The target was a GIY-YIG domain-containing protein from Acidobacteria bacterium RIFCSPLOWO2_12_FULL_59_11.

Target sequence: MLTLAKGIGPPSSGIYALYHEEQLVYIGKASKGTTKSKRTLRSRLNEHCTKIDKRQNISCEMMQCRYLVFNSEWWVFAAEYALMAHYRPEWNESGFGSKTPGKGRPGTGRVSRWDDLFPRKP

Starting nanobody, numbered sequentially along the chain: QVQLVESGGGSVQAGGSLRLSCAASGSISGILVYGWFRQAPGKEREGVAALVTSDGKTYYANSVKGRFTVSLDNAKNTVYLQMNSLKPEDTALYYCAALDADSFPSGLRNYESYWGQGTQVTVSA

In silico complex, binder last:
Amino acid sequence: MLTLAKGIGPPSSGIYALYHEEQLVYIGKASKGTTKSKRTLRSRLNEHCTKIDKRQNISCEMMQCRYLVFNSEWWVFAAEYALMAHYRPEWNESGFGSKTPGKGRPGTGRVSRWDDLFPRKP
Amino acid sequence: QVQLVESGGGSVQAGGSLRLSCAASGSISGILVYGWFRQAPGKEREGVAALVTSDGKTYYANSVKGRFTVSLDNAKNTVYLQMNSLKPEDTALYYCAALDADSFPSGLRNYESYWGQGTQVTVSA
């Protein structure tokens, strides 16, 4: 298991897992899609590390990660679905993966449970 | 440890059908996804179909959707790929693959770490 940091992971497609306090908290994926922009395991883990370091009560270096490299884009979708269904990680269901800054789950109008646990730094 | 053995490949005319089998053995209770991949000469290996073991959800490459069907016989621990309306561009070496829940080691492997040896499919015009 690797400590989360900027530059961790290969510039490849795949699936990753994040751990906090030795608990699996998040399953995510990186796939290229149909655009020229590269979404890689490295870029996704960098994004999460940056997000986490802006928060109180947590830091990127308190996190651990694992990843699997996948060669096929839609296999990444199937693998993420199956792993999320199997493990039901807390942060997948608490707003961590939202791309809308400072907002909770769509349609609620509330700050996410993740945001409540890890408020932004002043 | 998981072993995957493919069978059922062969030669067939365009428009024909084949059914591939993938027999799984070993420590298979933790397998979350079975999948089929193929590799044509000079091309990268590509995903063809996938099946999630917990609920039977399936995924297909656009090029085979509506023509291929993946299924699982739990009693025989065998994954099938039914290939209908075959085209010459379906010619490839077909591989079975499995994603195991316990395959999350130090993150240096892809989900393709459990592979069969492949079975050849050749479709004549």

All structures and binding outcomes described here were computed, and none was measured.

## Step 1: D102R/P105I

D102R/P105I, in CDR3, was predicted to improve binding. Pro105 had only grazed target Arg66, whereas Ile105 packed on target Tyr87 and made a backbone hydrogen bond to target Tyr19. Replacing proline frees a backbone NH and relaxes the loop, which may have allowed this fit. Arg102 brushed target Tyr87, where Asp102 had had no steady contact. Although binder Gly47 and Ala101 lost backbone hydrogen bonds, the pair was carried forward.

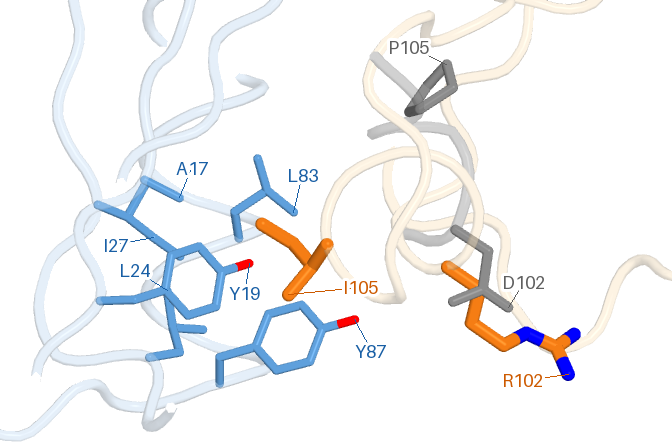
P105I and D102R near target Tyr19, Leu24 and Tyr87, with old side chains in gray (laid onto the new pose), new ones in orange and target residues in blue. Each close-up shows one of several predicted models, with close polar atoms joined by dashes; some don't hold up in repeat predictions, and the text doesn't count them.

## Step 2: R102S/S113R

Predicted affinity decreased with R102S/S113R in CDR3. Ser102 touched target Tyr87 as lightly as arginine had, while Arg113 gave up serine's faint contact with target Trp75. Framework Phe37 also came off target Trp74. These small shifts did not single out a cause, and the pair was dropped.

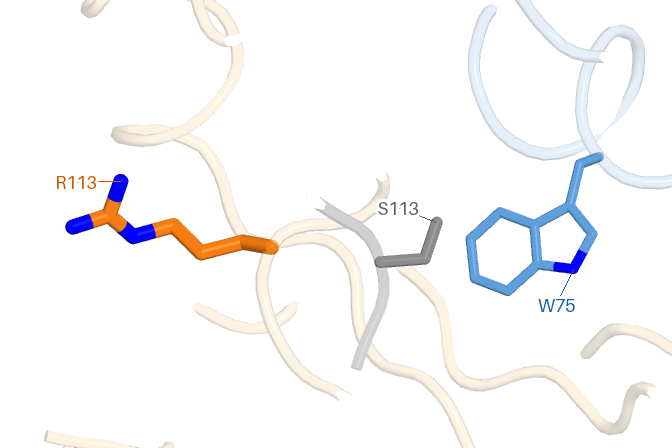
S113R beside target Trp75.

## Step 3: G35E/Y111V

G35E/Y111V was expected to reduce affinity sharply and was discarded. In CDR1, Gly35 had barely reached target Trp75, and Glu35 now lay against both that ring and target Trp74, where partly burying a charge was probably costly. In CDR3, the smaller Val111 kept little of tyrosine's packing on target Leu68.

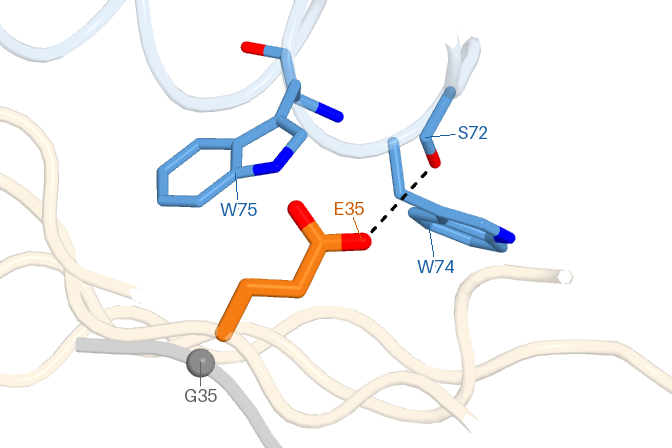
G35E next to target Ser72, Trp74 and Trp75.

## Step 4: I105L/G107Q

The CDR3 pair I105L/G107Q was predicted to be harmful. Leu105 still packed on target Tyr87, but its backbone hydrogen bond went to target Arg66 instead of Tyr19, suggesting that the loop sat differently without the β-branched isoleucine. Gln107, like glycine, only skimmed target Arg66. Neither was kept.

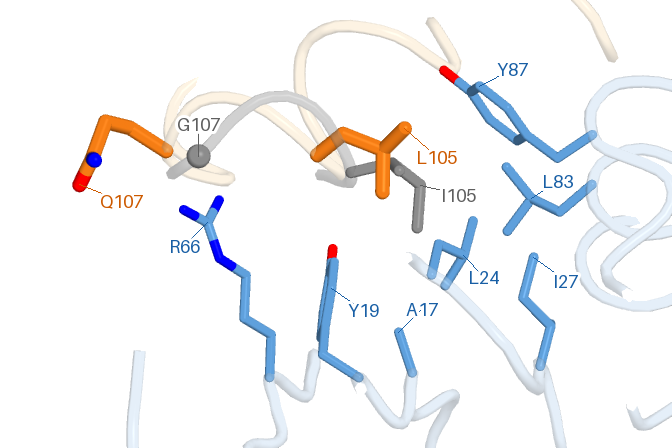
I105L and G107Q near target Tyr19, Arg66 and Tyr87.

## Step 5: L99F/N110D

With L99F/N110D in CDR3, predicted affinity stayed about the same. Leu99 already lay against target Phe70, Trp75 and Ala79, and Phe99 extended this to target Leu68 and Leu83. Asp110 lost asparagine's marginal contact with target Leu68. The hydrophobic patch seemed to have room for a ring, but the pair brought no net gain and was not adopted.

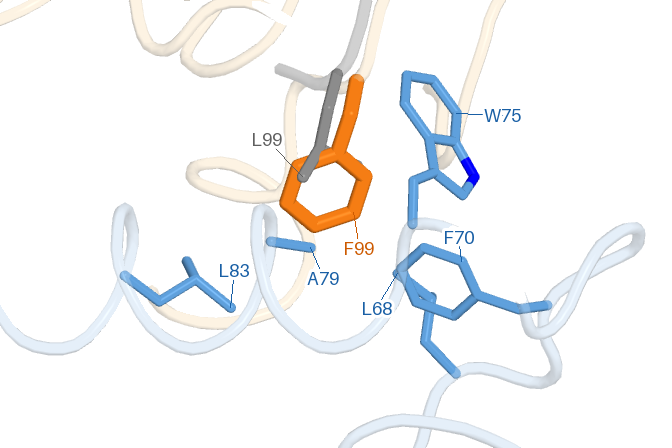
L99F among target Leu68, Phe70, Trp75, Ala79 and Leu83.

## Step 6: G107R/Y111W

G107R/Y111W, also in CDR3, was predicted to impair binding. Arg107 packed on target Arg66, and Trp111 spread beyond tyrosine's contact with target Leu68 to reach Arg66 and Tyr67. The added contact did not explain the decline, though bringing two positive charges together or losing glycine's flexibility might have. The best design so far remained that of step 1.

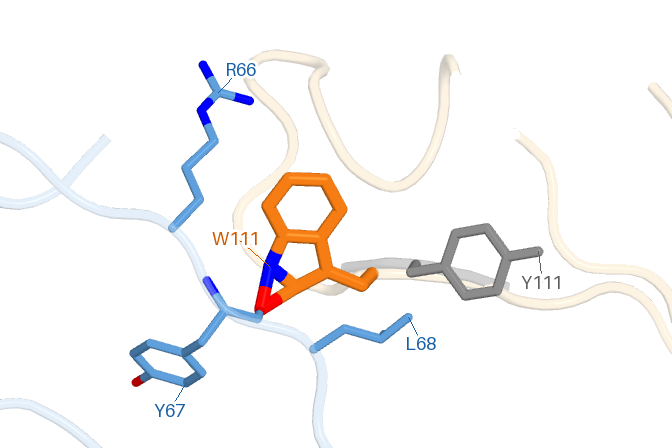
Y111W along target Arg66, Tyr67 and Leu68.

## Step 7: Y59F/G107H

Affinity was expected to fall with Y59F/G107H, and the pair was set aside. In CDR2, Tyr59 had rested on target Phe77 and Ala78; without the hydroxyl, Phe59 lay on target Trp74, Ala78 and Tyr81. His107 made a backbone hydrogen bond to target Arg66. However, binder Leu32 lost target Ala82 and Phe37 lost target Ser72, hinting at a less favorable seat on the helix.

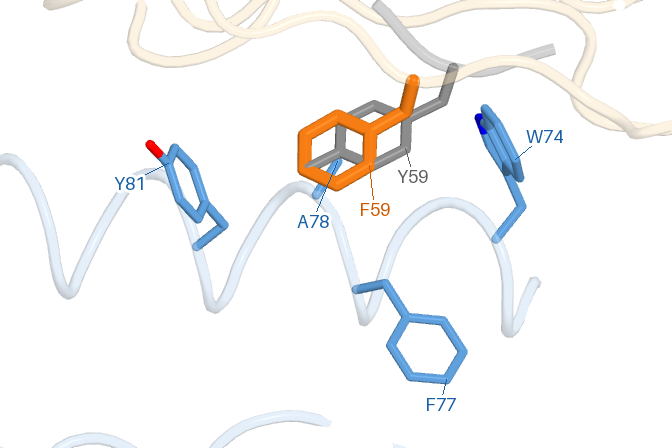
Y59F near target Trp74, Phe77, Ala78 and Tyr81.

## Step 8: A98L/F104H

A98L/F104H in CDR3 lowered predicted affinity. Phe104 had nestled among target Ile15, Tyr16, Ala17, Tyr67, Leu68 and Leu83, whereas His104 only grazed target Tyr19 and Leu83. The smaller, more polar ring probably suited this hydrophobic pocket poorly. Leu98 touched target Trp75 no more firmly than alanine had, and both substitutions were dropped.

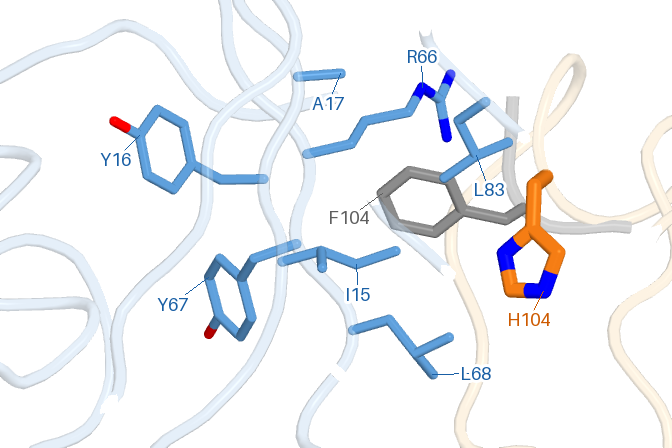
F104H by target Ile15, Ala17, Leu68 and Leu83.

## Step 9: G35Y/G107D

G35Y/G107D was predicted to be harmful and was not retained. Tyr35 packed on target Trp74, Trp75 and Ala78 and hydrogen-bonded to the backbone of target Trp75 and Ala79. Yet binder Val33 lost its contact with target Trp75, so the ring may have displaced existing packing. Asp107 merely brushed target Arg66, with no salt bridge evident despite the opposite charges.

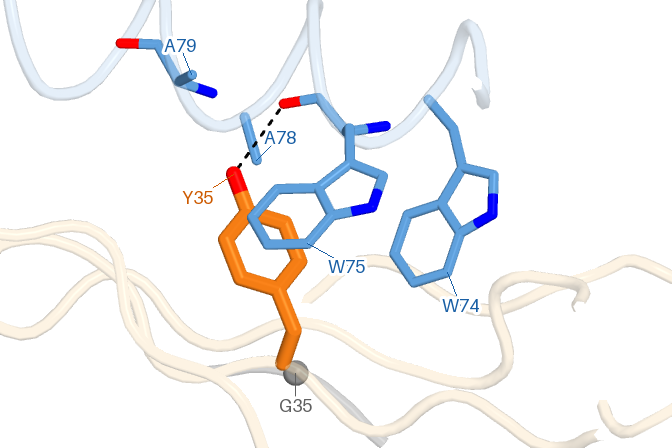
G35Y against target Trp74, Trp75, Ala78 and Ala79.

## Step 10: L108N/R109T

The CDR3 substitutions L108N/R109T were predicted to be harmless, with no clear benefit. Asn108 lightly touched target Arg66, where leucine had had no steady partner, and Thr109 lost arginine's hydrogen bond to target Tyr67. That bond may have been worth little, as is common for solvent-exposed ones. The best design so far was unchanged.

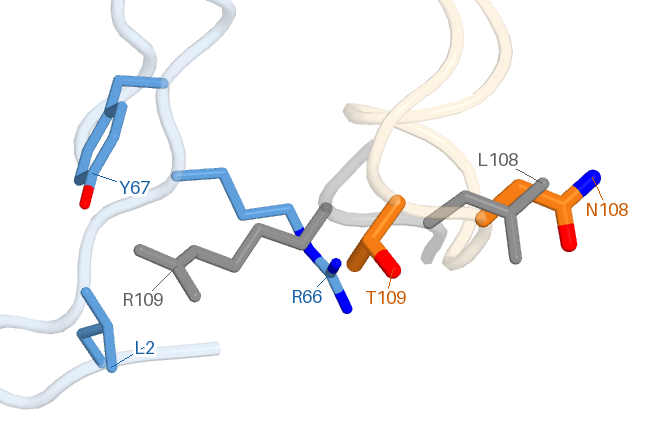
R109T and L108N near target Leu2, Arg66 and Tyr67.

## Step 11: A97V/G107Y

Predicted affinity decreased when CDR3 received A97V/G107Y, so neither was kept. Val97 packed on target Trp75 as alanine had, Tyr107 made a backbone hydrogen bond to target Arg66, and binder Phe37 lost target Trp74. Glutamine, arginine, histidine, aspartate and tyrosine at 107 had all accompanied declines. The loop may need glycine's backbone freedom, although that position was never changed alone.

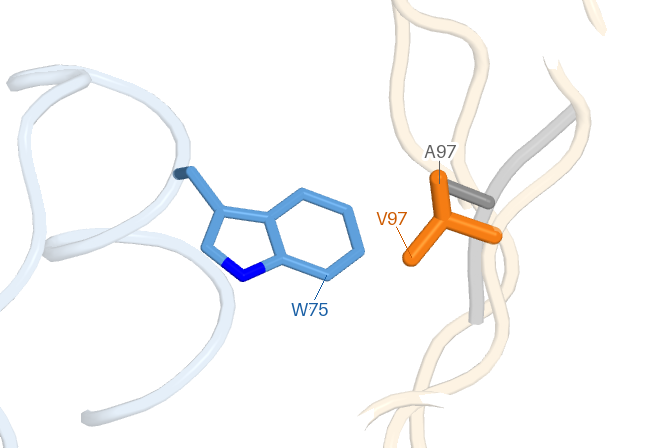
A97V beside target Trp75.

## Step 12: L32T/Y59S

L32T/Y59S was predicted to impair binding severely and was rejected. Leu32 in CDR1 had covered target Ala82, Leu83 and His86, but Thr32 scarcely reached Ala82. Ser59 surrendered tyrosine's packing on target Phe77 and Ala78 for a glancing contact with target Trp74. Both small, polar side chains probably left nonpolar helix surface uncovered.

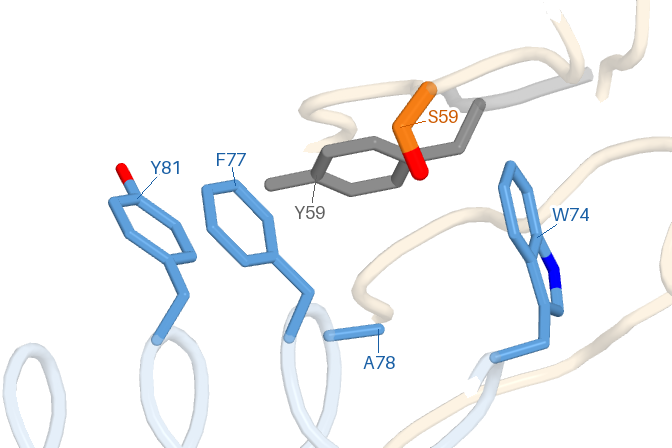
Y59S near target Trp74, Phe77, Ala78 and Tyr81.

## Step 13: Y59H/S113F

A large drop in affinity was expected for Y59H/S113F. His59 packed on target Trp74 but left Phe77 and Ala78. Phe113 gained packing on target Phe70 and Trp75, while binder Ala97 lost Trp75 and Phe37 lost Trp74. The new phenyl ring may have crowded the tryptophan site, and histidine may have been too polar for position 59. The pair was discarded.

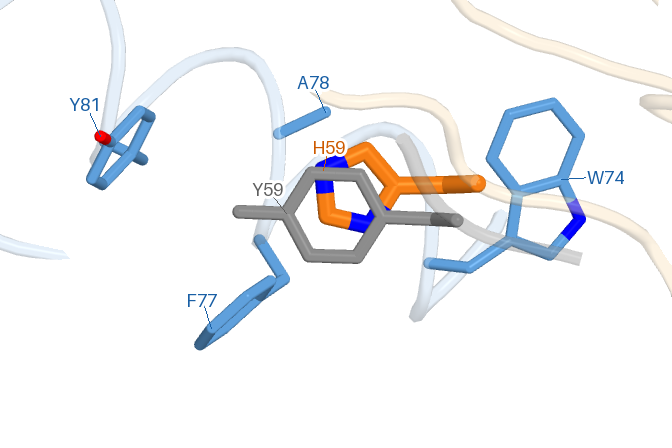
Y59H by target Trp74, Phe77, Ala78 and Tyr81.

## Step 14: R102D/I105L

R102D/I105L, which restored the starting aspartate, was expected to reduce affinity and was dropped. Asp102 grazed target Tyr87 just as arginine had. Leu105 packed on that same ring but, as in step 4, lacked the backbone hydrogen bond to target Tyr19. The repetition suggested that isoleucine positioned the loop better, though each leucine variant carried a second substitution.

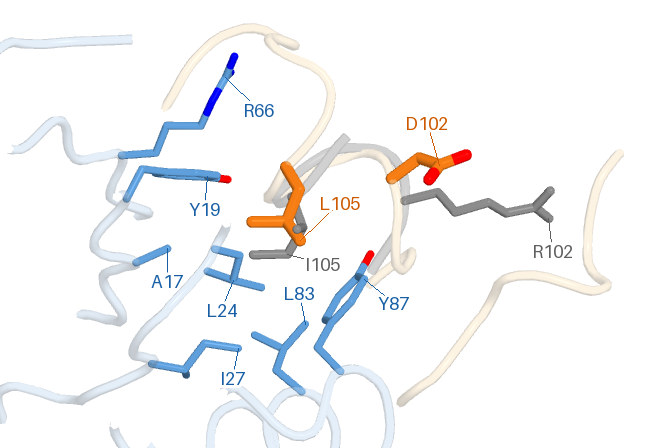
I105L and R102D near target Tyr19, Leu83 and Tyr87.

## Step 15: A101L/E112F

A101L/E112F in CDR3 was predicted to be helpful. Ala101 had barely reached target Leu83 and Tyr87, whereas Leu101 packed on target Ala79 and Leu83. Glu112 had had no steady contact, and Phe112 settled on target Leu68. Binder Phe104 also gained a backbone hydrogen bond to target Arg66, while Leu99 lost target Ala79. Both substitutions plausibly covered open hydrophobic surface, and together they gave the new best design so far.

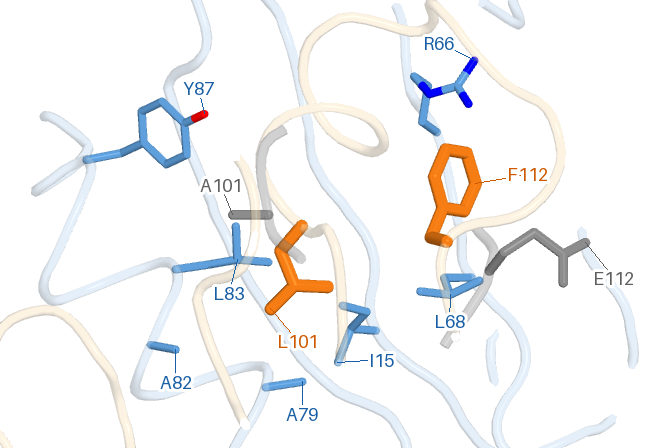
A101L and E112F near target Leu68, Ala79 and Leu83.

## Step 16: K57V/Y59I

Predicted affinity increased when K57V/Y59I was added in CDR2. Val57 kept lysine's packing on target Tyr81 without the charge. Tyr59 had by then been resting on target Ala78 alone, while Ile59 reached both Phe77 and Ala78, and binder Leu99 regained target Ala79. Compact, branched side chains may have fitted this helix face more closely, though their separate contributions were unresolved. Both were carried forward.

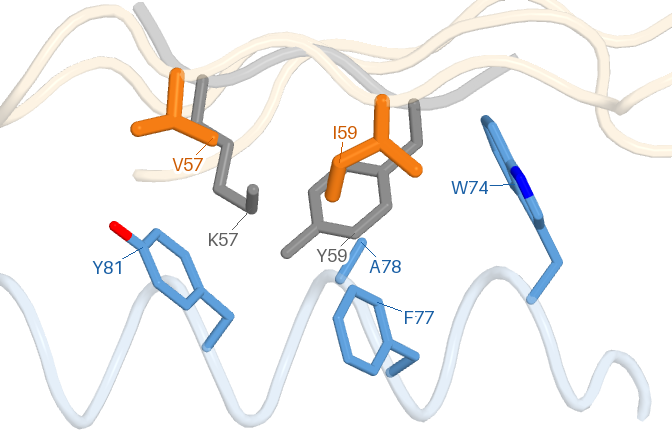
Y59I and K57V near target Phe77, Ala78 and Tyr81.

## What the predictions favored

The best design overall combined K57V/Y59I/A101L/D102R/P105I/E112F. It was predicted to bind far better than the starting nanobody, with a confidently modelled interface.

Final sequence: QVQLVESGGGSVQAGGSLRLSCAASGSISGILVYGWFRQAPGKEREGVAALVTSDGVTIYANSVKGRFTVSLDNAKNTVYLQMNSLKPEDTALYYCAALDLRSFISGLRNYFSYWGQGTQVTVSA

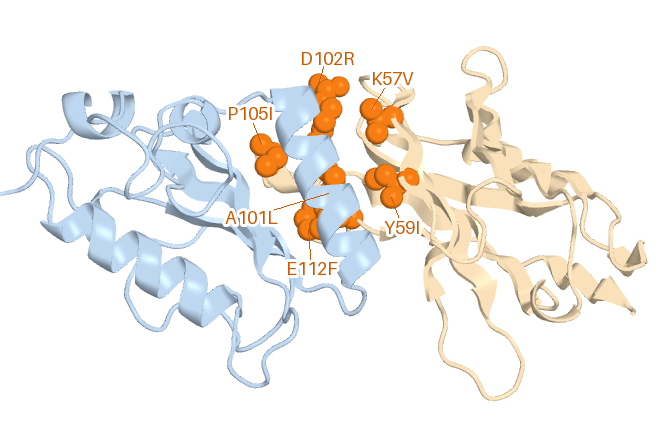
The final complex, with the target in pale blue, the binder in pale orange and side chains differing from the start as orange spheres.

The predictions favored hydrophobic coverage of the target's helical face from Trp74 to Tyr87. Binder Val33, Phe37, Ala50 and Ala97 enclosed the target's Trp74 and Trp75. Branched aliphatic residues at binder positions 32, 57, 59 and 101, together with Val52 and Leu99, covered the following turns, and Asp55 hydrogen-bonded to target Tyr81.

On the neighboring strands, the preferred arrangement placed binder Phe104 in the pocket around target Ala17, Leu68 and Leu83, with Phe112 also on Leu68. Binder Ile105 packed on target Leu24, Leu83 and Tyr87, and backbone hydrogen bonds from 104 and 105 reached target Arg66 and Tyr19.

With the caveat that every substitution came paired, the predictions argued against polar replacements at binder positions 32, 59 and 104, leucine at 105, large side chains at 113, and replacing Gly35 or Gly107. Extra contacts often failed to raise predicted affinity, particularly when existing packing on the target's tryptophans was lost.